# Side-chain substitutions in a minibinder against a tail fiber assembly protein

This site on an Enterobacterales tail fiber assembly protein posed a problem of mixed chemistry. Its strands displayed aromatic and aliphatic side chains among many acidic ones, with a basic loop nearby. A binder had to cover nonpolar surface while accommodating charges that are costly to remove from water.

Target sequence: MKLTDENKRKPVITLHSIMEGSSSITQVFYDEDGDWQFFDSEIISETDYMVVGVNQIISVDNSLLFLPDMSLGEKVQRTSKSGGWEKF

Starting minibinder, 92 residues: MELTREIVQLLIDIIKDAIRELKRNKELSERDIREEAKEEFERREDEIVDALSEYRGDMSPEELQSILDSLKDIVQDVAVGFYLFKKDEEEE

A model of the two together, with the target as the first chain:
Amino acid sequence: MKLTDENKRKPVITLHSIMEGSSSITQVFYDEDGDWQFFDSEIISETDYMVVGVNQIISVDNSLLFLPDMSLGEKVQRTSKSGGWEKF
Amino acid sequence: MELTREIVQLLIDIIKDAIRELKRNKELSERDIREEAKEEFERREDEIVDALSEYRGDMSPEELQSILDSLKDIVQDVAVGFYLFKKDEEEE
């Protein structure tokens, strides 16, 4: 599944800090149910979660246009904003 | 507090299960959504406790209860967000 092929209003999970621009996306999950998750670390604060639409998460990070085609249960990460996405 | 990937996925699974139960009722308030998410969290609380114990086996009962209360609030907030998006997708 390509993120850009999803319904623009499909809900995804991310963080307030990512949406505010104070943090950047370094991990992307396409879980076994076909839902997307966007996080900035392997360990996440319990007070930071939020739900946005696919169009909203792409609008705050255009590098998501370069995400690979992801199968159910796949996850990718990068070391920096300019780094490529690596499956892990 | 820090959460492992296993715990994060358990929370998301709880949220999805709550939303699945709610889809049988189309006229629901935010309070109804929160109550279902809270109940689903409580049904699966032992899974959360087990995962937390493997990650941080030295927590006091007070620390554990504080974490569980916080996670329960998060699950409710996120469930409301998911329900509202799913409801919008179903209206045509």

None of these binders was made or assayed; all structures and outcomes were computed. Each mutant was built on and compared with the baseline, the best design up to that point.

## D88N

The D88N mutant was predicted to bind about as tightly as the starting design. Neither aspartate nor asparagine held a steady target contact from this position in the binder's third helix, which may explain why removing the charge mattered little. Asp88 stayed.

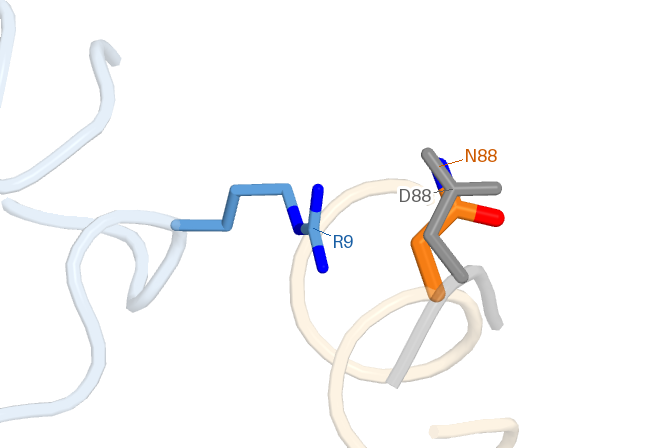
D88N near target Arg9, with the old side chain in gray, the new one in orange and target residues in blue. Only one of the repeated predictions is pictured each time, with dashes for its possible hydrogen bonds; only those that persist from model to model count as bonds in the text.

## D88E

When D88E was introduced, predicted binding stayed about the same. The longer glutamate just brushed target Arg9, apparently too fleetingly to profit from the opposite charge. The baseline was unchanged.

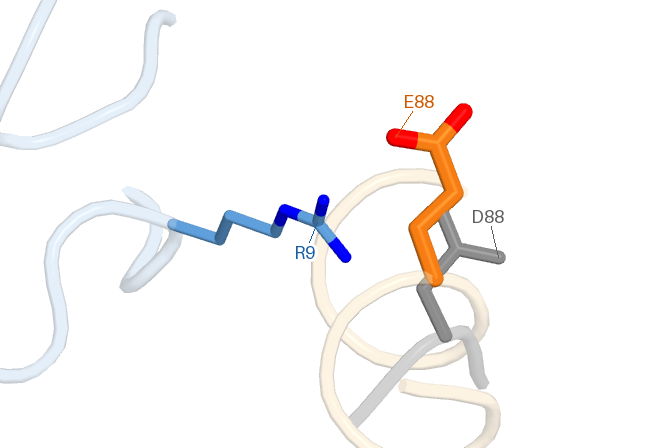
D88E beside target Arg9.

## E89K

For the binder carrying E89K, modelled association was on par with the baseline. Glu89, in the binder's third helix, had only grazed target Arg9, Lys10 and Pro11, whereas lysine rested against target Asn7. Reversing the charge changed partners without evident benefit, and it was not adopted.

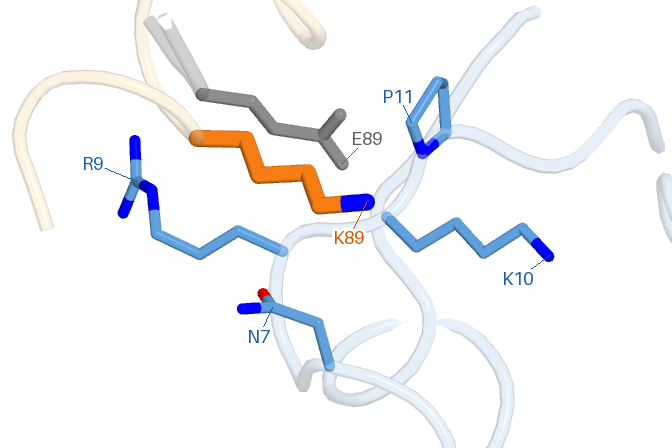
E89K with target Asn7, Arg9, Lys10 and Pro11.

## E89A

E89A yielded a tighter predicted binder. In place of the glutamate's glancing contacts, alanine packed directly against target Arg9. Since long side chains of either charge had performed alike, the advantage plausibly came from a small, helix-friendly residue fitting close to the target loop. E89A entered the baseline.

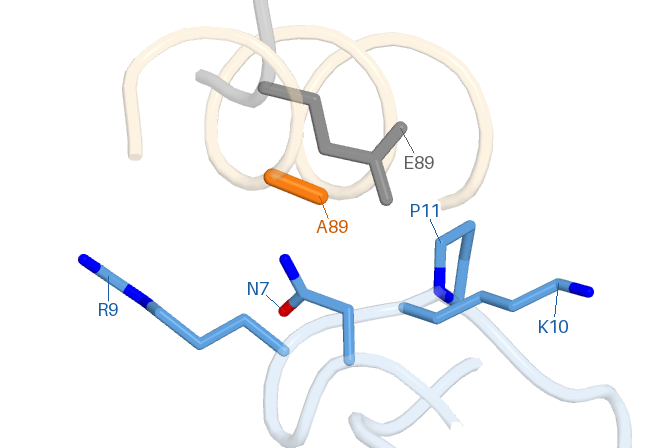
E89A with target Asn7, Arg9, Lys10 and Pro11.

## E92N

Bearing E92N, the binder was predicted to bind more strongly. Its C-terminal Glu92 had both lain against target Arg9 and formed a salt bridge with it; asparagine kept only the packing. The contacts did not explain the gain, though exposed salt bridges on flexible ends often contribute little. E92N was carried forward.

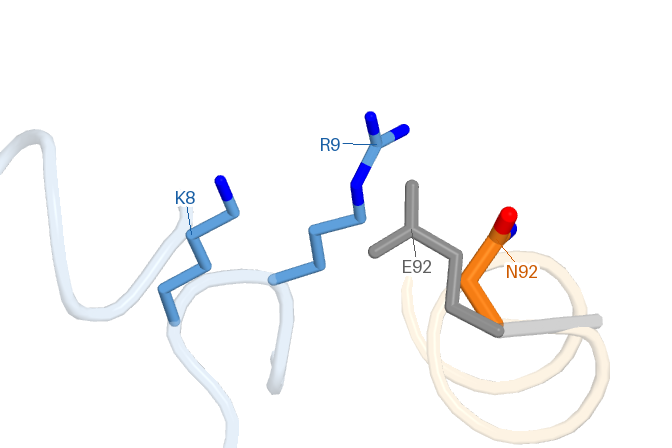
E92N beside target Lys8 and Arg9.

## F85M

The F85M mutant bound about as tightly as the baseline in the predictions. Phe85, on the binder's third helix, had covered target Pro11, Val51, Val52 and Gly53. Methionine kept all but Gly53, suggesting that this nonpolar patch did not require an aromatic ring. The baseline retained Phe85.

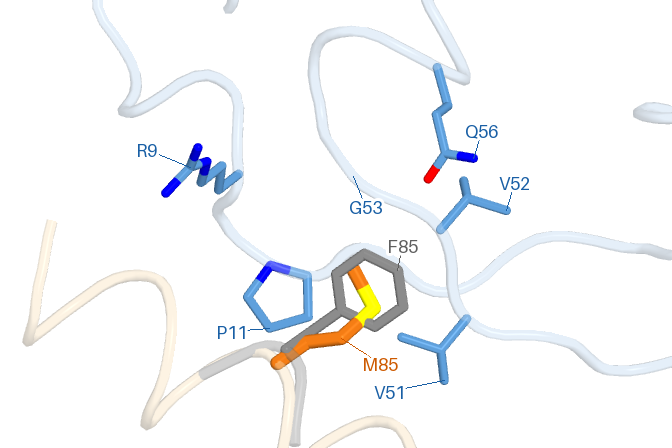
F85M with target Pro11, Val51, Val52 and Gly53.

## K16Y

With K16Y introduced, computed binding weakened. Lys16, in the binder's first helix, had formed salt bridges with target Asp31, Asp33 and Asp35. Tyrosine still lay against Asp33 and Asp35 and hydrogen-bonded to target Asp31 and Gln37, but a neutral hydroxyl was probably a poor replacement for a cation among clustered carboxylates. Hydrogen bonds from binder Gln9 to target Gln37 and from binder Ala89 to target Asn7 also disappeared. Lys16 was kept.

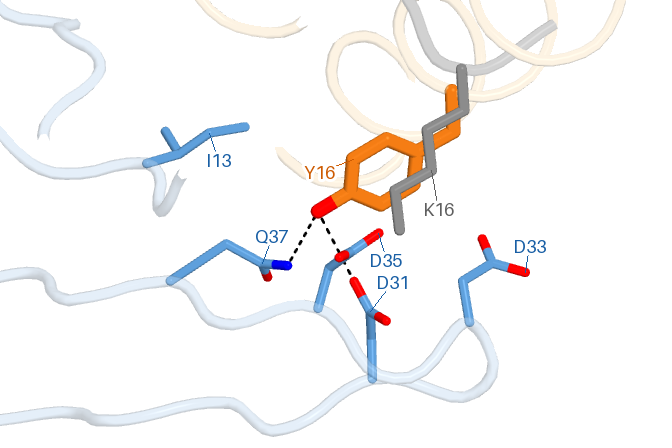
K16Y among target Asp31, Asp33, Asp35 and Gln37.

## Y55W

Predicted association of the Y55W mutant matched the baseline. Tyr55, in the binder's second helix, had made no lasting target contact. Tryptophan reached target Ile43, and binder Met1 and Leu3 gained packing against target Glu46. The added contact brought no clear advantage, so Tyr55 stayed.

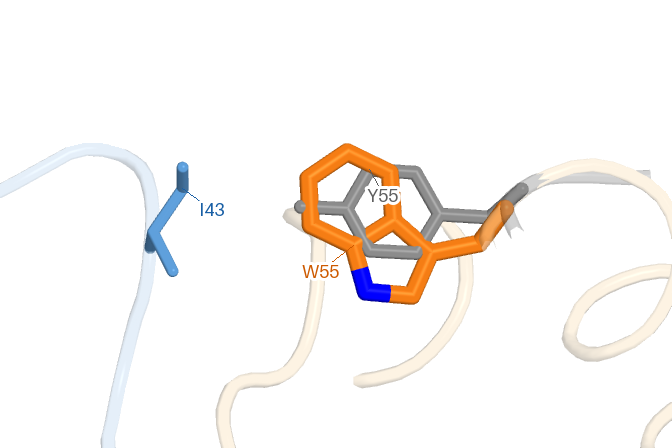
Y55W beside target Ile43.

## F85I

F85I produced a binder expected to hold the target more tightly. Like methionine, isoleucine kept the phenylalanine's contacts with target Pro11, Val51 and Val52 and gave up Gly53. Elsewhere, binder Leu3 gained packing against target Glu46, while binder Phe82 left target Asp35 and binder Ala89 lost its backbone hydrogen bond to target Asn7.

Because methionine had touched the same residues without benefit, shape was the likelier explanation: a compact, branched side chain may fit this patch with less flexibility to lose. F85I joined the baseline.

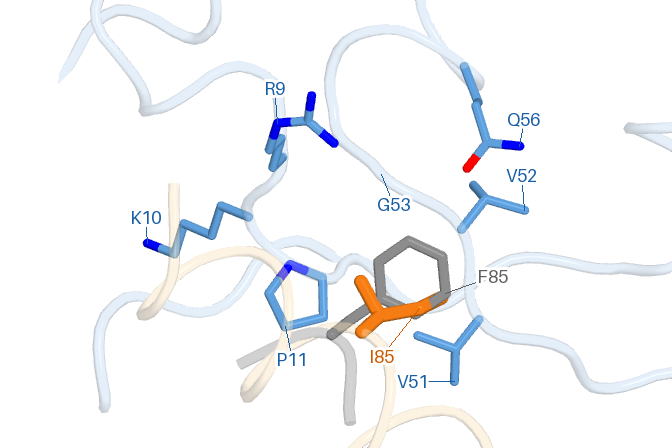
F85I with target Pro11, Val51, Val52 and Gly53.

## R5M

With the R5M substitution, the binder was modelled as binding more strongly. Arg5, early in the binder's first helix, had leaned on target Phe29 and hydrogen-bonded to target Gln37. Methionine gave up that bond but packed among target Phe29, Phe39 and Ile44, and its backbone hydrogen-bonded to that of target Glu42. A flexible nonpolar chain seemed better suited to this hydrophobic group.

Along the same helix, binder Gln9 gained contact with target Phe29, and binder Arg20 formed a salt bridge with target Asp33, which no longer sat close to the like charge of binder Asp13. Binder Phe82 also regained target Asp35. These shifts may have contributed, and R5M was carried forward.

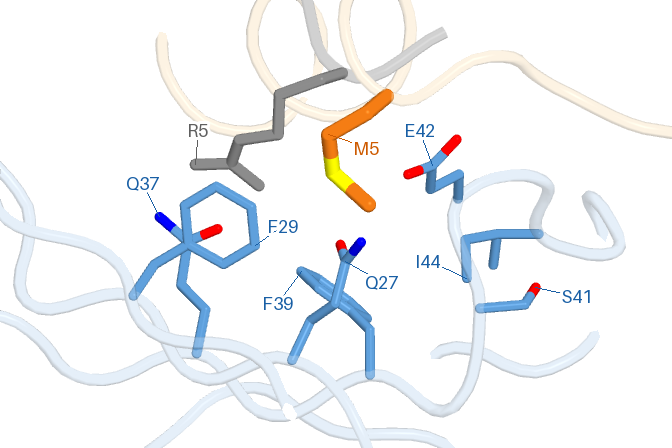
R5M with target Phe29, Gln37, Phe39, Glu42 and Ile44.

## N92D

The N92D mutant was predicted to bind far less tightly than the baseline. Aspartate kept the asparagine's packing against target Arg9 and added a salt bridge, but the bridge that binder Asp88 had by then formed with Arg9 was lost. The terminal acid may have drawn the arginine away from a better partner. Glutamate had also been less favorable here than asparagine, although the contacts did not fully explain so large a drop. Asn92 remained.

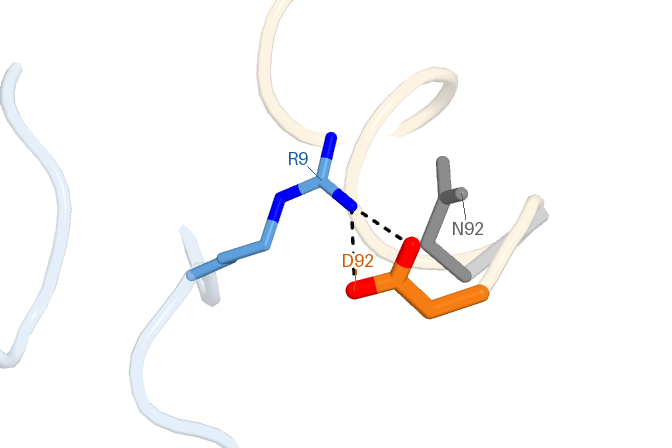
N92D beside target Arg9.

## M5F

When M5F was introduced, predicted binding weakened. Phenylalanine preserved the contact with target Phe29 and the backbone bond to target Glu42, but it touched target Lys75 instead of Phe39 and Ile44. Binder Asp13 again approached the like charge of target Asp33. The rigid ring probably could not settle where methionine had, so hydrophobicity alone seemed insufficient. Met5 was retained.

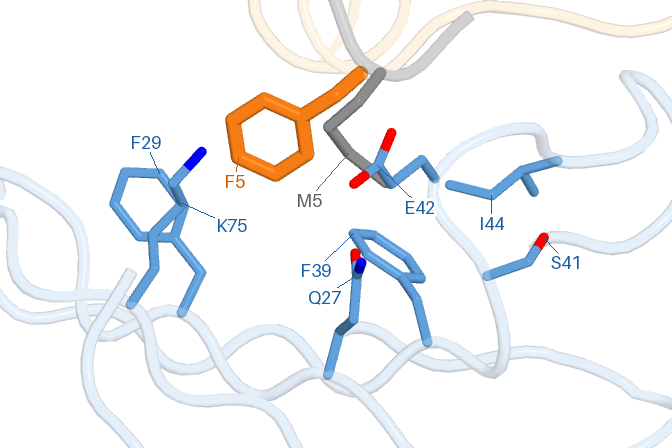
M5F with target Phe29, Phe39, Glu42, Ile44 and Lys75.

## V8Y

For the binder carrying V8Y, computed association was strongly disfavored relative to the baseline. Val8, in the binder's first helix, had nestled against target Phe39, Ile44 and Tyr49. Tyrosine kept those partners and hydrogen-bonded to the backbone of target Ser45, while binder Val78 gained contact with target Tyr49. However, binder Met5 lost target Ile44 and binder Gln9 lost target Phe29. The bulky ring may have wedged the helix out of position. The substitution was dropped.

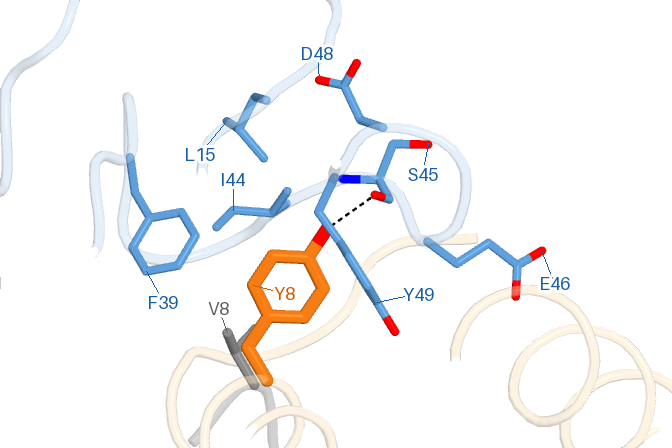
V8Y with target Phe39, Ile44, Ser45 and Tyr49.

## V8T

V8T gave a tighter binder in the predictions. Threonine, close to valine in size and branching, stayed against target Phe39, Ile44 and Tyr49 and added a hydrogen bond to Tyr49. Binder Leu71 also gained contact with target Glu46.

Binder Met5 lost target Ile44 here too, so that loss alone was unlikely to explain the tyrosine result. The position appeared to reward a hydrogen bond that came without extra bulk. V8T became part of the baseline.

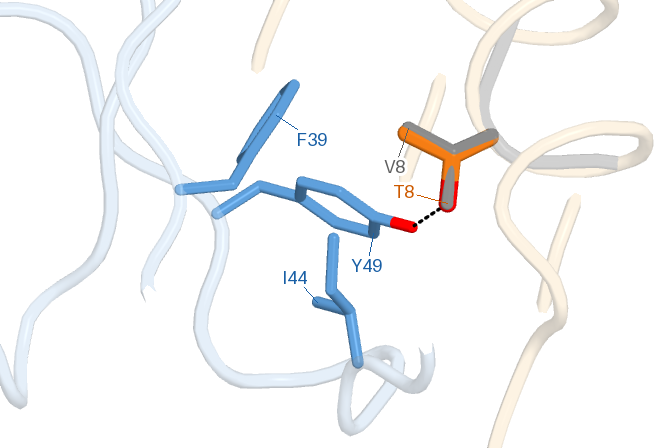
V8T with target Phe39, Ile44 and Tyr49.

## E2L and T4N

Bearing both E2L and T4N, the binder was predicted to bind more strongly. Both positions lay in its N-terminal strand. Glu2 had rested on target Ile43, and leucine extended that contact to target Ser45. Asn4, like the threonine before it, only skimmed target Glu42 and Ile43. In the binder's third helix, Ile74 reached target Thr47 and Val78 reached target Tyr49.

Replacing an acid with a nonpolar residue beside an acidic stretch of the target was a plausible benefit, but neither substitution was examined alone, so neither could be credited. Both were carried forward.

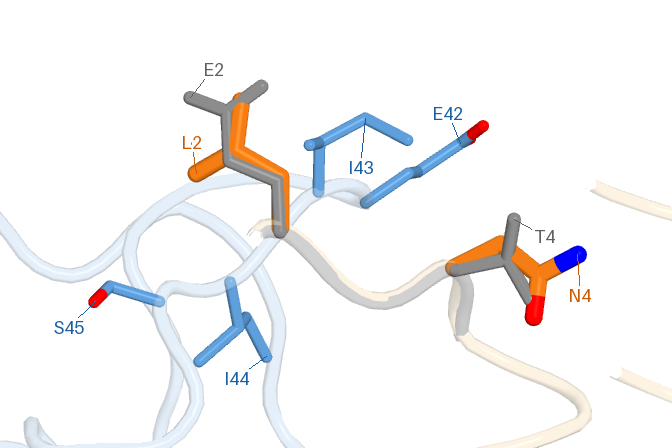
E2L and T4N along target Glu42, Ile43, Ile44 and Ser45.

## L2W and S70R

The mutant combining L2W and S70R was computed to bind about as tightly as the baseline. Tryptophan added target Ile44 to the leucine's contacts with Ile43 and Ser45. In the binder's third helix, Arg70 replaced the serine's hydrogen bond to target Glu46 with packing and a salt bridge. Binder Met1 gained a backbone hydrogen bond to that glutamate, but binder Leu71 lost contact with it, and binder Ile74 left target Thr47. Gains and losses may have cancelled, and the individual effects could not be separated. Neither substitution was kept.

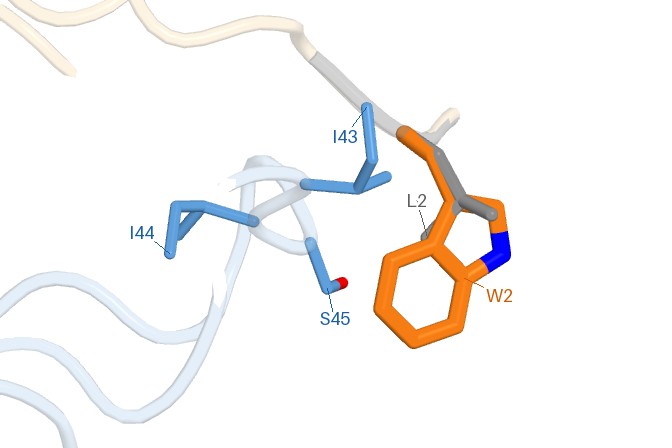
L2W with target Ile43, Ile44 and Ser45.

## The final design

The best design combined E2L, T4N, R5M, V8T, F85I, E89A and E92N. Its predicted binding was far better than that of the starting design, and its interface was modelled with confidence.

Final sequence: MLLNMEITQLLIDIIKDAIRELKRNKELSERDIREEAKEEFERREDEIVDALSEYRGDMSPEELQSILDSLKDIVQDVAVGFYLIKKDAEEN

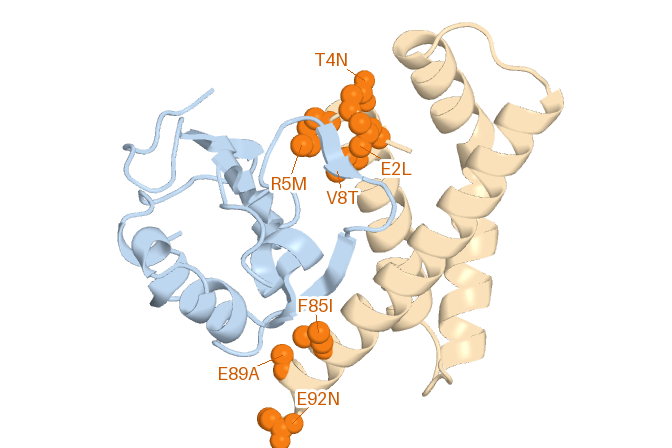
The final complex, with the target in pale blue, the binder in pale orange and side chains that differ from the start as orange spheres.

## What this target wants from a binder

The predictions favored closely fitted side chains over the target's nonpolar surface: flexible Met5 against target Phe29 and Phe39, small Thr8 hydrogen-bonded to target Tyr49, and branched Ile85 on target Pro11, Val51 and Val52. Binder Ile12 and Phe82 covered target Ile13, and binder Met1 and Leu3 paired with the target backbone, though none of these was varied. Binder Leu2 and Asn4 were favored as a pair.

Among the charged regions, the predictions favored a cation at binder position 16, facing target Asp31, Asp33 and Asp35. Around target Arg9 they preferred the binder's small Ala89 and neutral Asn92, leaving the salt bridge to Asp88. They disfavored an acid at binder position 92 and the aromatic replacements tried at positions 5, 8 and 16, even where these made a new salt bridge or hydrogen bond.